# Swapping side chains on a minibinder for a DUF503 protein

The target is a DUF503 domain-containing protein from Anaerolineaceae. The site lies mostly on its β-strands, with nearby loops and helices at the margins. The binder is a helical miniprotein of 66 residues.

Target sequence: MVIGILTLHIEIPGCRSLKEKRSQIKPVLTRLHREFNLSTAELDLQDHRSQAVIGAALLTSDRNVAQASLMNVLTYFENHWPDLPVLQHQIELI

Starting binder: SSFFTGEDFNEFQKKALAFLGAKEEDREARLEELLKAMDEAAKGLSEEEREGLEEVREKIIERFRQ

Predicted starting complex, target first:
Amino acid sequence: MVIGILTLHIEIPGCRSLKEKRSQIKPVLTRLHREFNLSTAELDLQDHRSQAVIGAALLTSDRNVAQASLMNVLTYFENHWPDLPVLQHQIELI
Amino acid sequence: SSFFTGEDFNEFQKKALAFLGAKEEDREARLEELLKAMDEAAKGLSEEEREGLEEVREKIIERFRQ
């Protein structure tokens, strides 16, 4: 049994307020949760106006399922939000 | 795609994200919330699955100590 964690450090170009940032981020978290049936949240940089760290988590008995599913989330994010550059990503299986 | 799904597992996974994202001053509180959510998720598991979840719990706690 593992918990798989995807961390995405992203940029929101031209974002000038925390209210505007949250308006951009909340739909991303909701859509990833819905499309992949996994949990999502903002993890860090909550006070940064133009950057965010978001995460996705899933619990499974299969490490290969965890790895493959989280890679699919990354690809889906890059395809659907190409205007939100991924500065860094990490996949961790705990 | 054989995830553990449902409200208790979603809550556990969200608490794990909150713990991993926690600032030093909040880590103990987020860990307590995570451990409680794991106990709730464990209620729906077999004995073997509970043992596996206990291993995940131990690894999460070890991460806190770094």

All structures and outcomes here are computed predictions, untested by experiment. Each step applies one or more swaps to the running best, initially the starting binder. Swaps are always in the binder.

## Step 1. F3V

F3, in the binder's opening loop, rests against target L58, V65 and S69. The predicted effect of F3V on target engagement is a large improvement, and it is carried forward.

Valine keeps only the L58 contact, but binder S2 gains hydrogen bonds to target T60 and the S61 backbone. Removing the ring probably lets the loop settle closer.

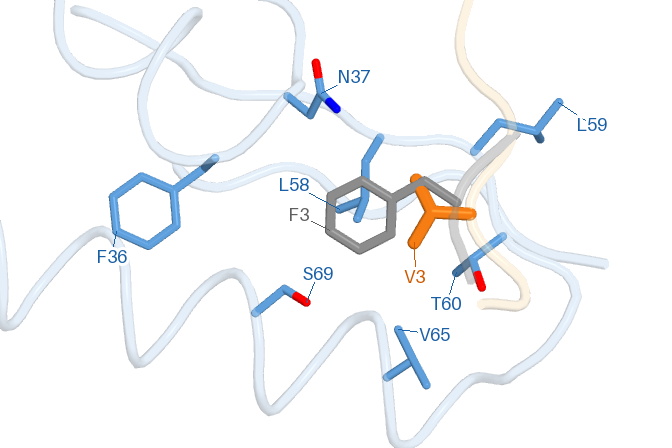
F3V near target L58, T60, V65 and S69, with the old side chain gray, the new one orange and target residues blue. The close-ups each come from a single predicted structure, whose polar contacts are dashed; the description keeps to bonds found in a majority of the models.

## Step 2. E49L

E49, in the binder's third helix, lies against target M1. With the running best as the baseline, E49L sharply lowers predicted affinity and is dropped.

Leucine still touches M1, so the contacts do not explain the loss. Glutamate's charge may suit this spot near the target's amino terminus.

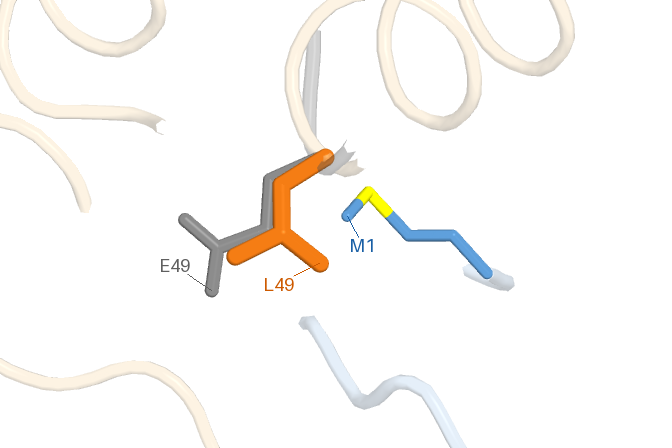
E49L beside target M1.

## Step 3. E49Y

The same glutamate beside target M1 becomes tyrosine. Against the running best, E49Y likely loses on binding by a wide margin, and E49 stays.

Tyrosine only grazes M1, and binder L17 loses target A41. Both replacements remove a negative charge, which may be their shared cost.

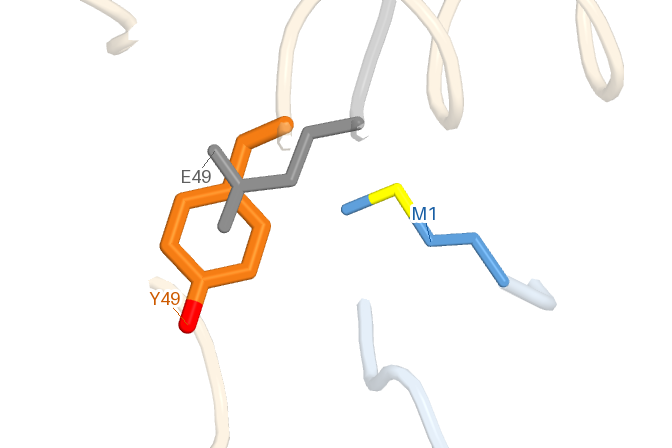
E49Y next to target M1.

## Step 4. F4N and R63K

Binder F4, in the opening loop, contacts target M1, L59 and T60 and pairs its backbone with L59. R63, in the third helix, forms a salt bridge with target E92. F4N with R63K gives a much worse predicted binder, and neither is kept.

The binder can no longer be placed reliably on the target. Losing the hydrophobic ring is a plausible cause, but the two effects cannot be separated.

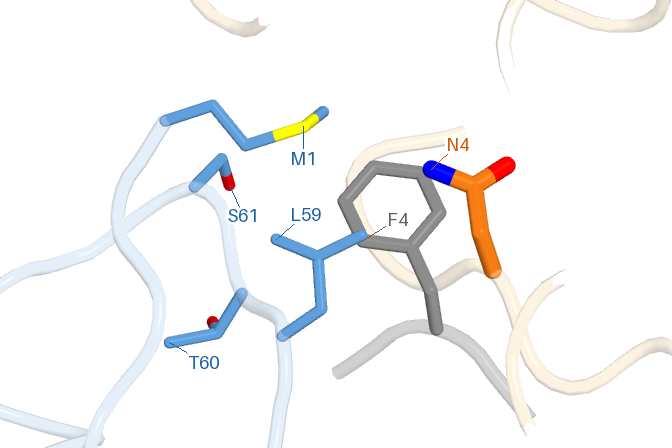
F4N with target M1, L59, T60 and S61.

## Step 5. F12Y

F12, in the binder's first helix, sits against target I3 and L59. With F12Y included, the binder is expected to fall far short of the running best, so F12 stays.

Tyrosine keeps both contacts, but binder S2 loses a hydrogen bond to target T60, and binder L17 leaves target I5. The added hydroxyl probably fits poorly among nonpolar side chains and shifts the binder.

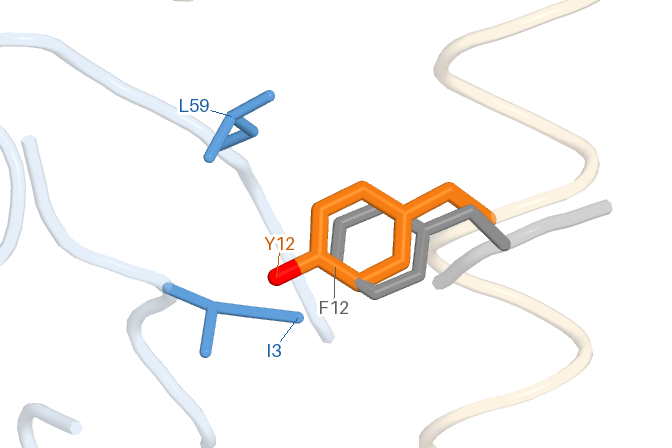
F12Y against target I3 and L59.

## Step 6. F4L

Binder F4, which covers target M1, L59 and T60, now changes alone. With F4L, binding drops steeply, per the model, and the swap is discarded.

Leucine scarcely reaches those residues, and the backbone bond to target L59 disappears. Binder S2, V3 and L17 also lose contacts. Hydrophobicity alone seems insufficient, and the broad ring may hold the whole loop in place.

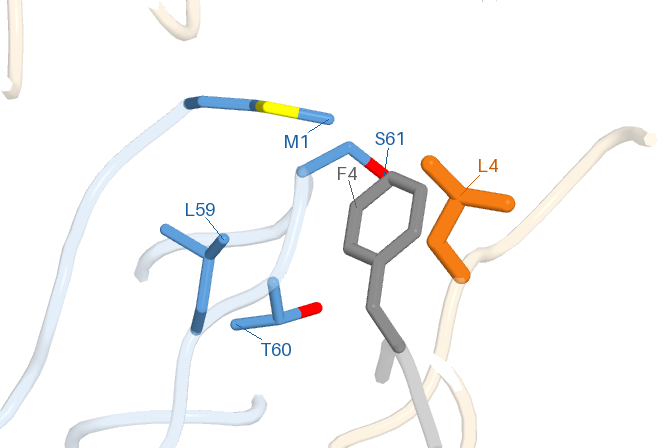
F4L near target M1, L59, T60 and S61.

## Step 7. K14R and E49L

Binder K14, in the first helix, brushes target S39 and T40, while E49 meets target M1. Predicted engagement with K14R and E49L is greatly reduced, and both are dropped.

Arginine only skims S39, and leucine retains M1. Binder V3 loses target L58, and binder N10 loses a hydrogen bond to S39. E49L was costly alone and could account for the result.

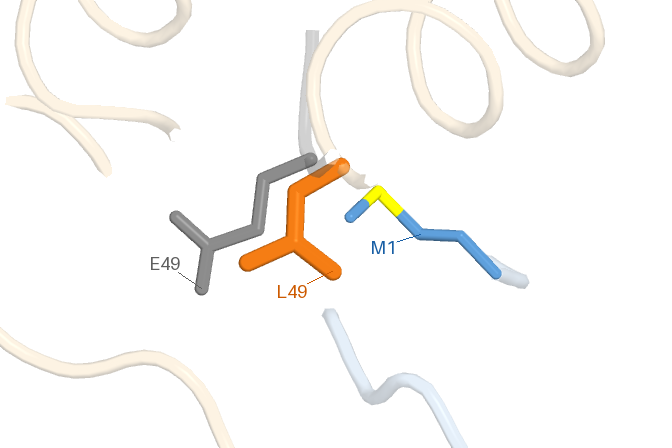
E49L shown with target M1.

## Step 8. V3W

Binder V3 touches target L58. Relative to the running best, V3W greatly lowers computed affinity, so valine remains.

Tryptophan keeps L58, and binder Q13 and I60 gain contacts. However, hydrogen bonds from binder S2 and F4 to target L59, T60 and S61 are lost. As with phenylalanine, a bulky ring here seems to hinder the loop's fit.

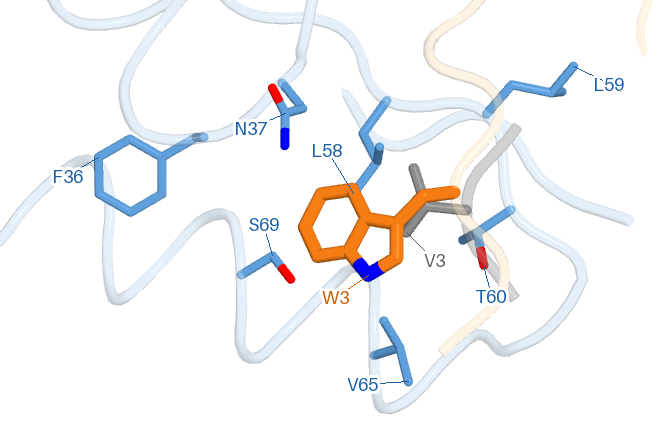
V3W near target L58, L59, T60 and V65.

## Step 9. V56P

V56, in the binder's third helix, leans on target M1. V56P likely loses heavily on binding and is set aside.

Proline contacts target I3 instead, binder G52 forms a backbone bond with M1, and binder L20 reaches target I94. Proline lacks the amide hydrogen a helix needs, so these new contacts may reflect distortion.

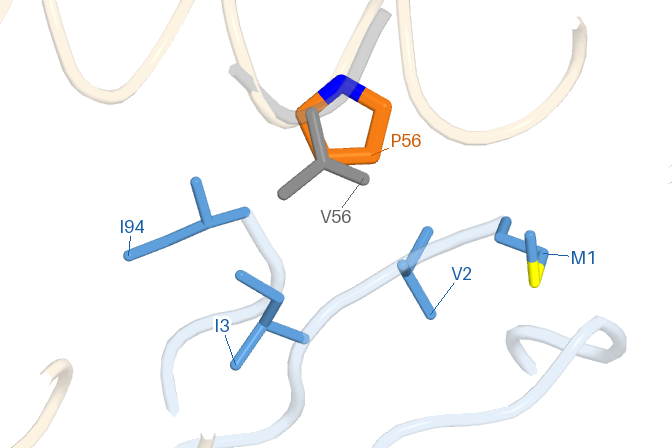
V56P among target M1, V2, I3 and I94.

## Step 10. L20R and K59R

Binder L20, in the first helix, touches target I5. K59, in the third, contacts target I94 and sits near the binder's own positive R63. L20R with K59R gives a better predicted binder, which becomes the running best.

R20 keeps I5 and adds a hydrogen bond to target Q90 and a salt bridge to target E92. R59 keeps I94 and hydrogen-bonds to the target's M1 backbone, while binder L17 loses I5. Arginine's long stem can cover nonpolar surface as its tip reaches polar partners, though either swap could supply the gain.

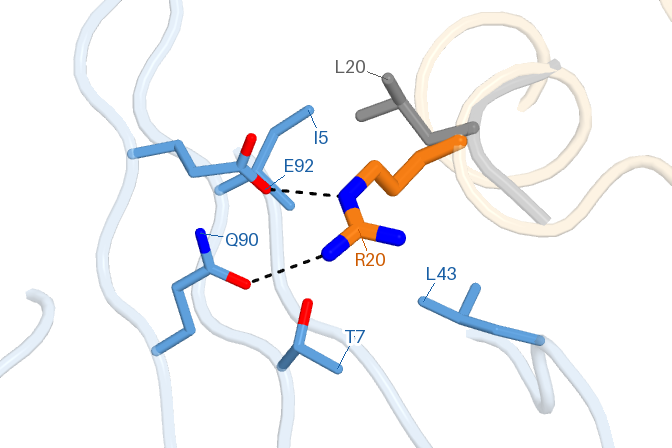
L20R with target I5, Q90 and E92.

## Step 11. G52D

G52, in the binder's third helix, makes only slight contact with target M1. With G52D, the binder is expected to track the running best closely, and the swap is not kept.

Aspartate rests against M1, but binder Q13 loses its hydrogen bond to target A57, and binder V56 loses target V2. The gain and losses may cancel.

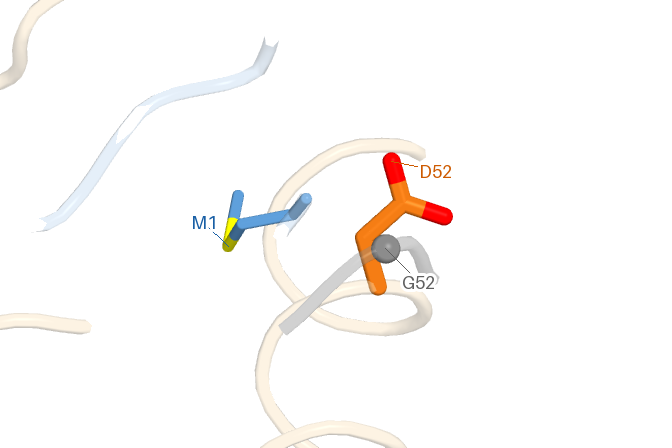
G52D beside target M1.

## Step 12. V56I and R63F

Binder V56 now contacts target M1, V2 and I3, while R63 pairs with target E92 and touches I94. With V56I and R63F, modelled binding falls sharply, and both are discarded.

Isoleucine loses I3, phenylalanine finds no lasting partner, and binder L53 leaves target L59. The missing salt bridge and the extra bulk at 56 could each contribute.

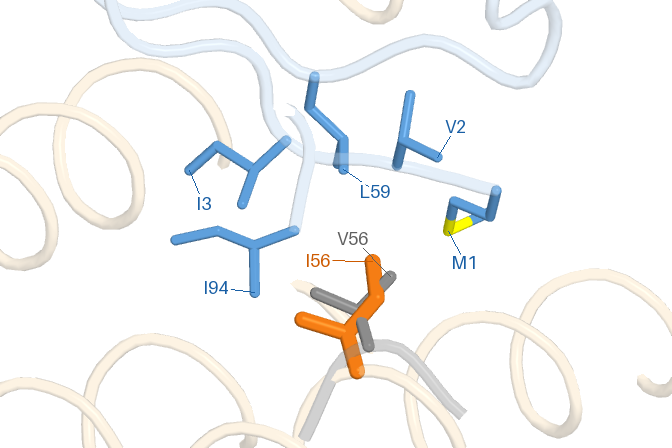
V56I near target M1, V2, I3 and L59.

## Step 13. K14Q

Binder K14 lightly touches target S39 and T40. Predicted engagement with K14Q is comparable to the running best, which stays unchanged.

Glutamine settles against S39 and hydrogen-bonds to the T40 backbone. At this margin of the interface, the bond may merely replace one with water.

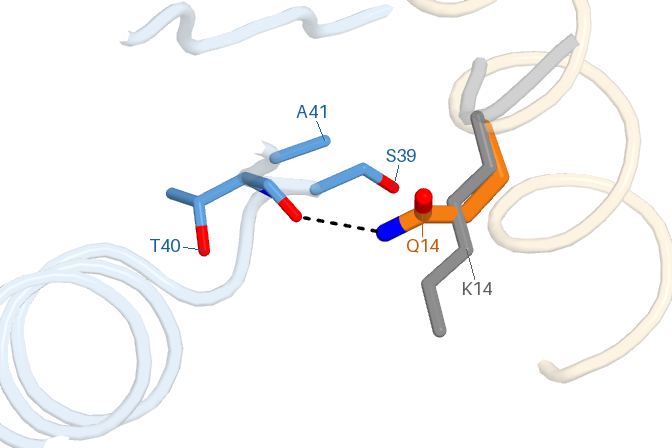
K14Q alongside target S39, T40 and A41.

## Step 14. V3M and K14T

Binder V3 meets target L58, and K14 brushes target S39 and T40. V3M with K14T keeps predicted affinity near baseline, and neither is carried forward.

Methionine retains L58, and threonine just reaches S39. Unless the effects cancel, position 3 accepts a longer nonpolar chain, perhaps because it bends where a ring cannot.

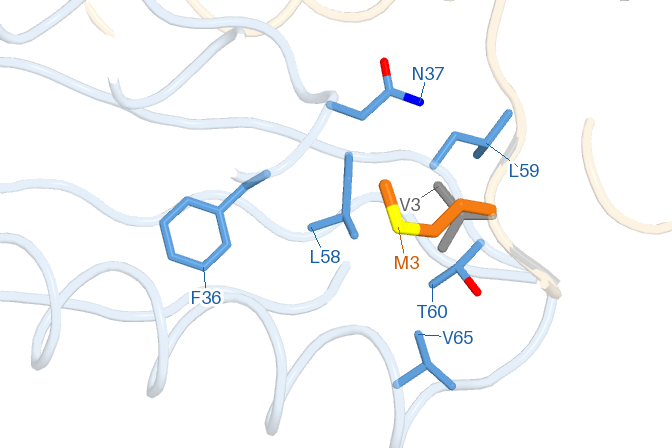
V3M near target L58, T60 and V65.

## Step 15. V3N and G52Y

Binder V3 contacts target L58, and G52 grazes target M1. Against the running best, V3N with G52Y likely loses badly on binding, so both are dropped.

Asparagine makes no stable contact. Tyrosine lies against M1, and binder F64 reaches target I94, but binder F4, Q13 and E49 lose their links to target S61, A57 and M1, respectively. Polarity at 3, crowding at 52, or both may be responsible.

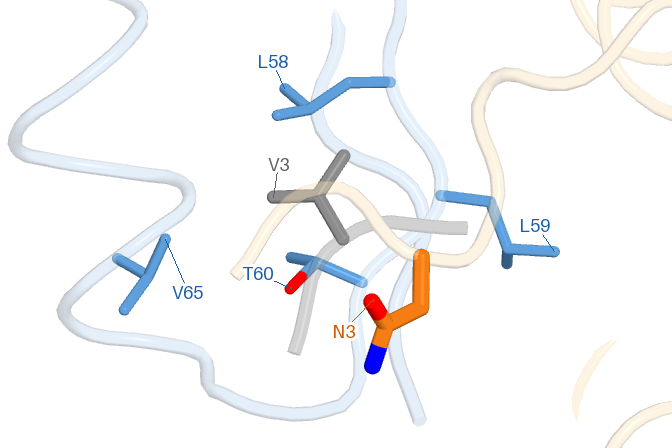
V3N near target L58, L59, T60 and V65.

## Step 16. F4L and R20V

Binder F4 contacts target M1 and L59 through S61, while R20 engages target I5, Q90 and E92. F4L with R20V gives a far weaker predicted binder, and neither is kept.

Leucine has no persistent contact, valine retains only I5, and binder Q13 loses its bond to target A57. F4L was already damaging alone, so the cost of R20V is uncertain.

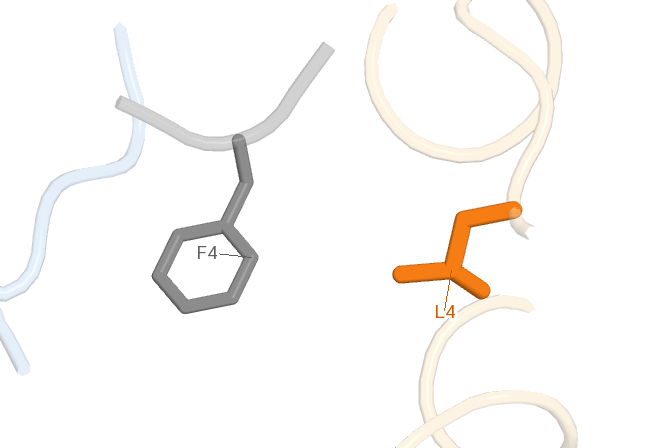
F4L, with the previous binder overlaid on the new pose and no target residues drawn.

## Step 17. R20K

Binder R20 lies against target I5, hydrogen-bonds to Q90 and pairs with E92. With R20K, the binder is expected to match the running best closely, and arginine stays.

Lysine preserves the I5 contact and the salt bridge. The Q90 bond goes, as does binder Q13's bond to target A57, suggesting that neither is essential.

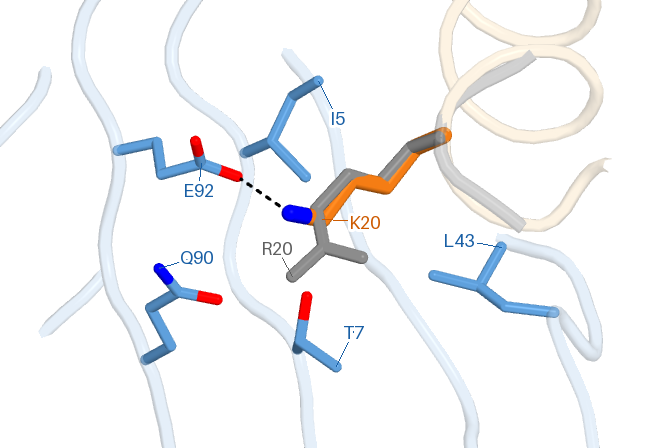
R20K with target I5, Q90 and E92.

## The overall best and what the target favors

The overall best comes from step 10 and carries F3V, L20R and K59R. It is predicted to bind far better than the start, with a confidently modelled interface.

Final binder: SSVFTGEDFNEFQKKALAFRGAKEEDREARLEELLKAMDEAAKGLSEEEREGLEEVRERIIERFRQ

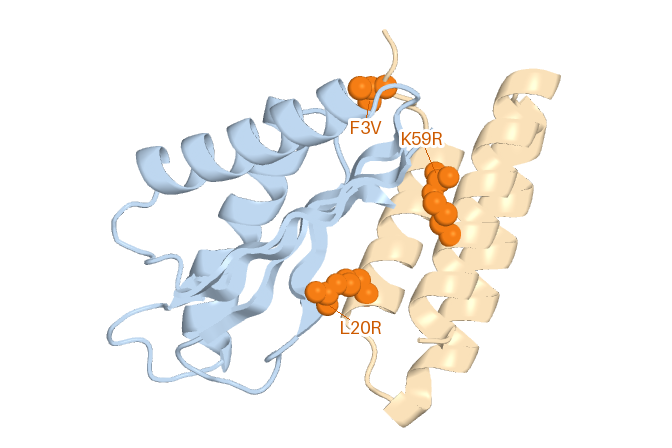
The final complex, with the target pale blue, the binder pale orange and side chains that differ from the start as orange spheres.

The predictions favor a nonpolar center, with phenylalanine at binder positions 4 and 12 and valine at 56 covering target M1, I3 and L59. Binder position 3 suits valine, and apparently methionine, against target L58, probably leaving the loop free to hydrogen-bond along target L59 to S61. Binder N10 and Q13 bond to target S39, L17 and L53 add nonpolar contacts, and K23 pairs with target D44, but none of these was varied.

At the edge, the predictions favor arginine or lysine at binder position 20, facing target E92, and glutamate at 49. Arginines at 59 and 63 fit near target I94, though neither was changed alone. Binder position 14 looks tolerant, and 52 accepts aspartate.

The changes to avoid are aromatic rings at binder position 3, leucine at 4, tyrosine at 12, leucine or tyrosine at 49, and proline at 56.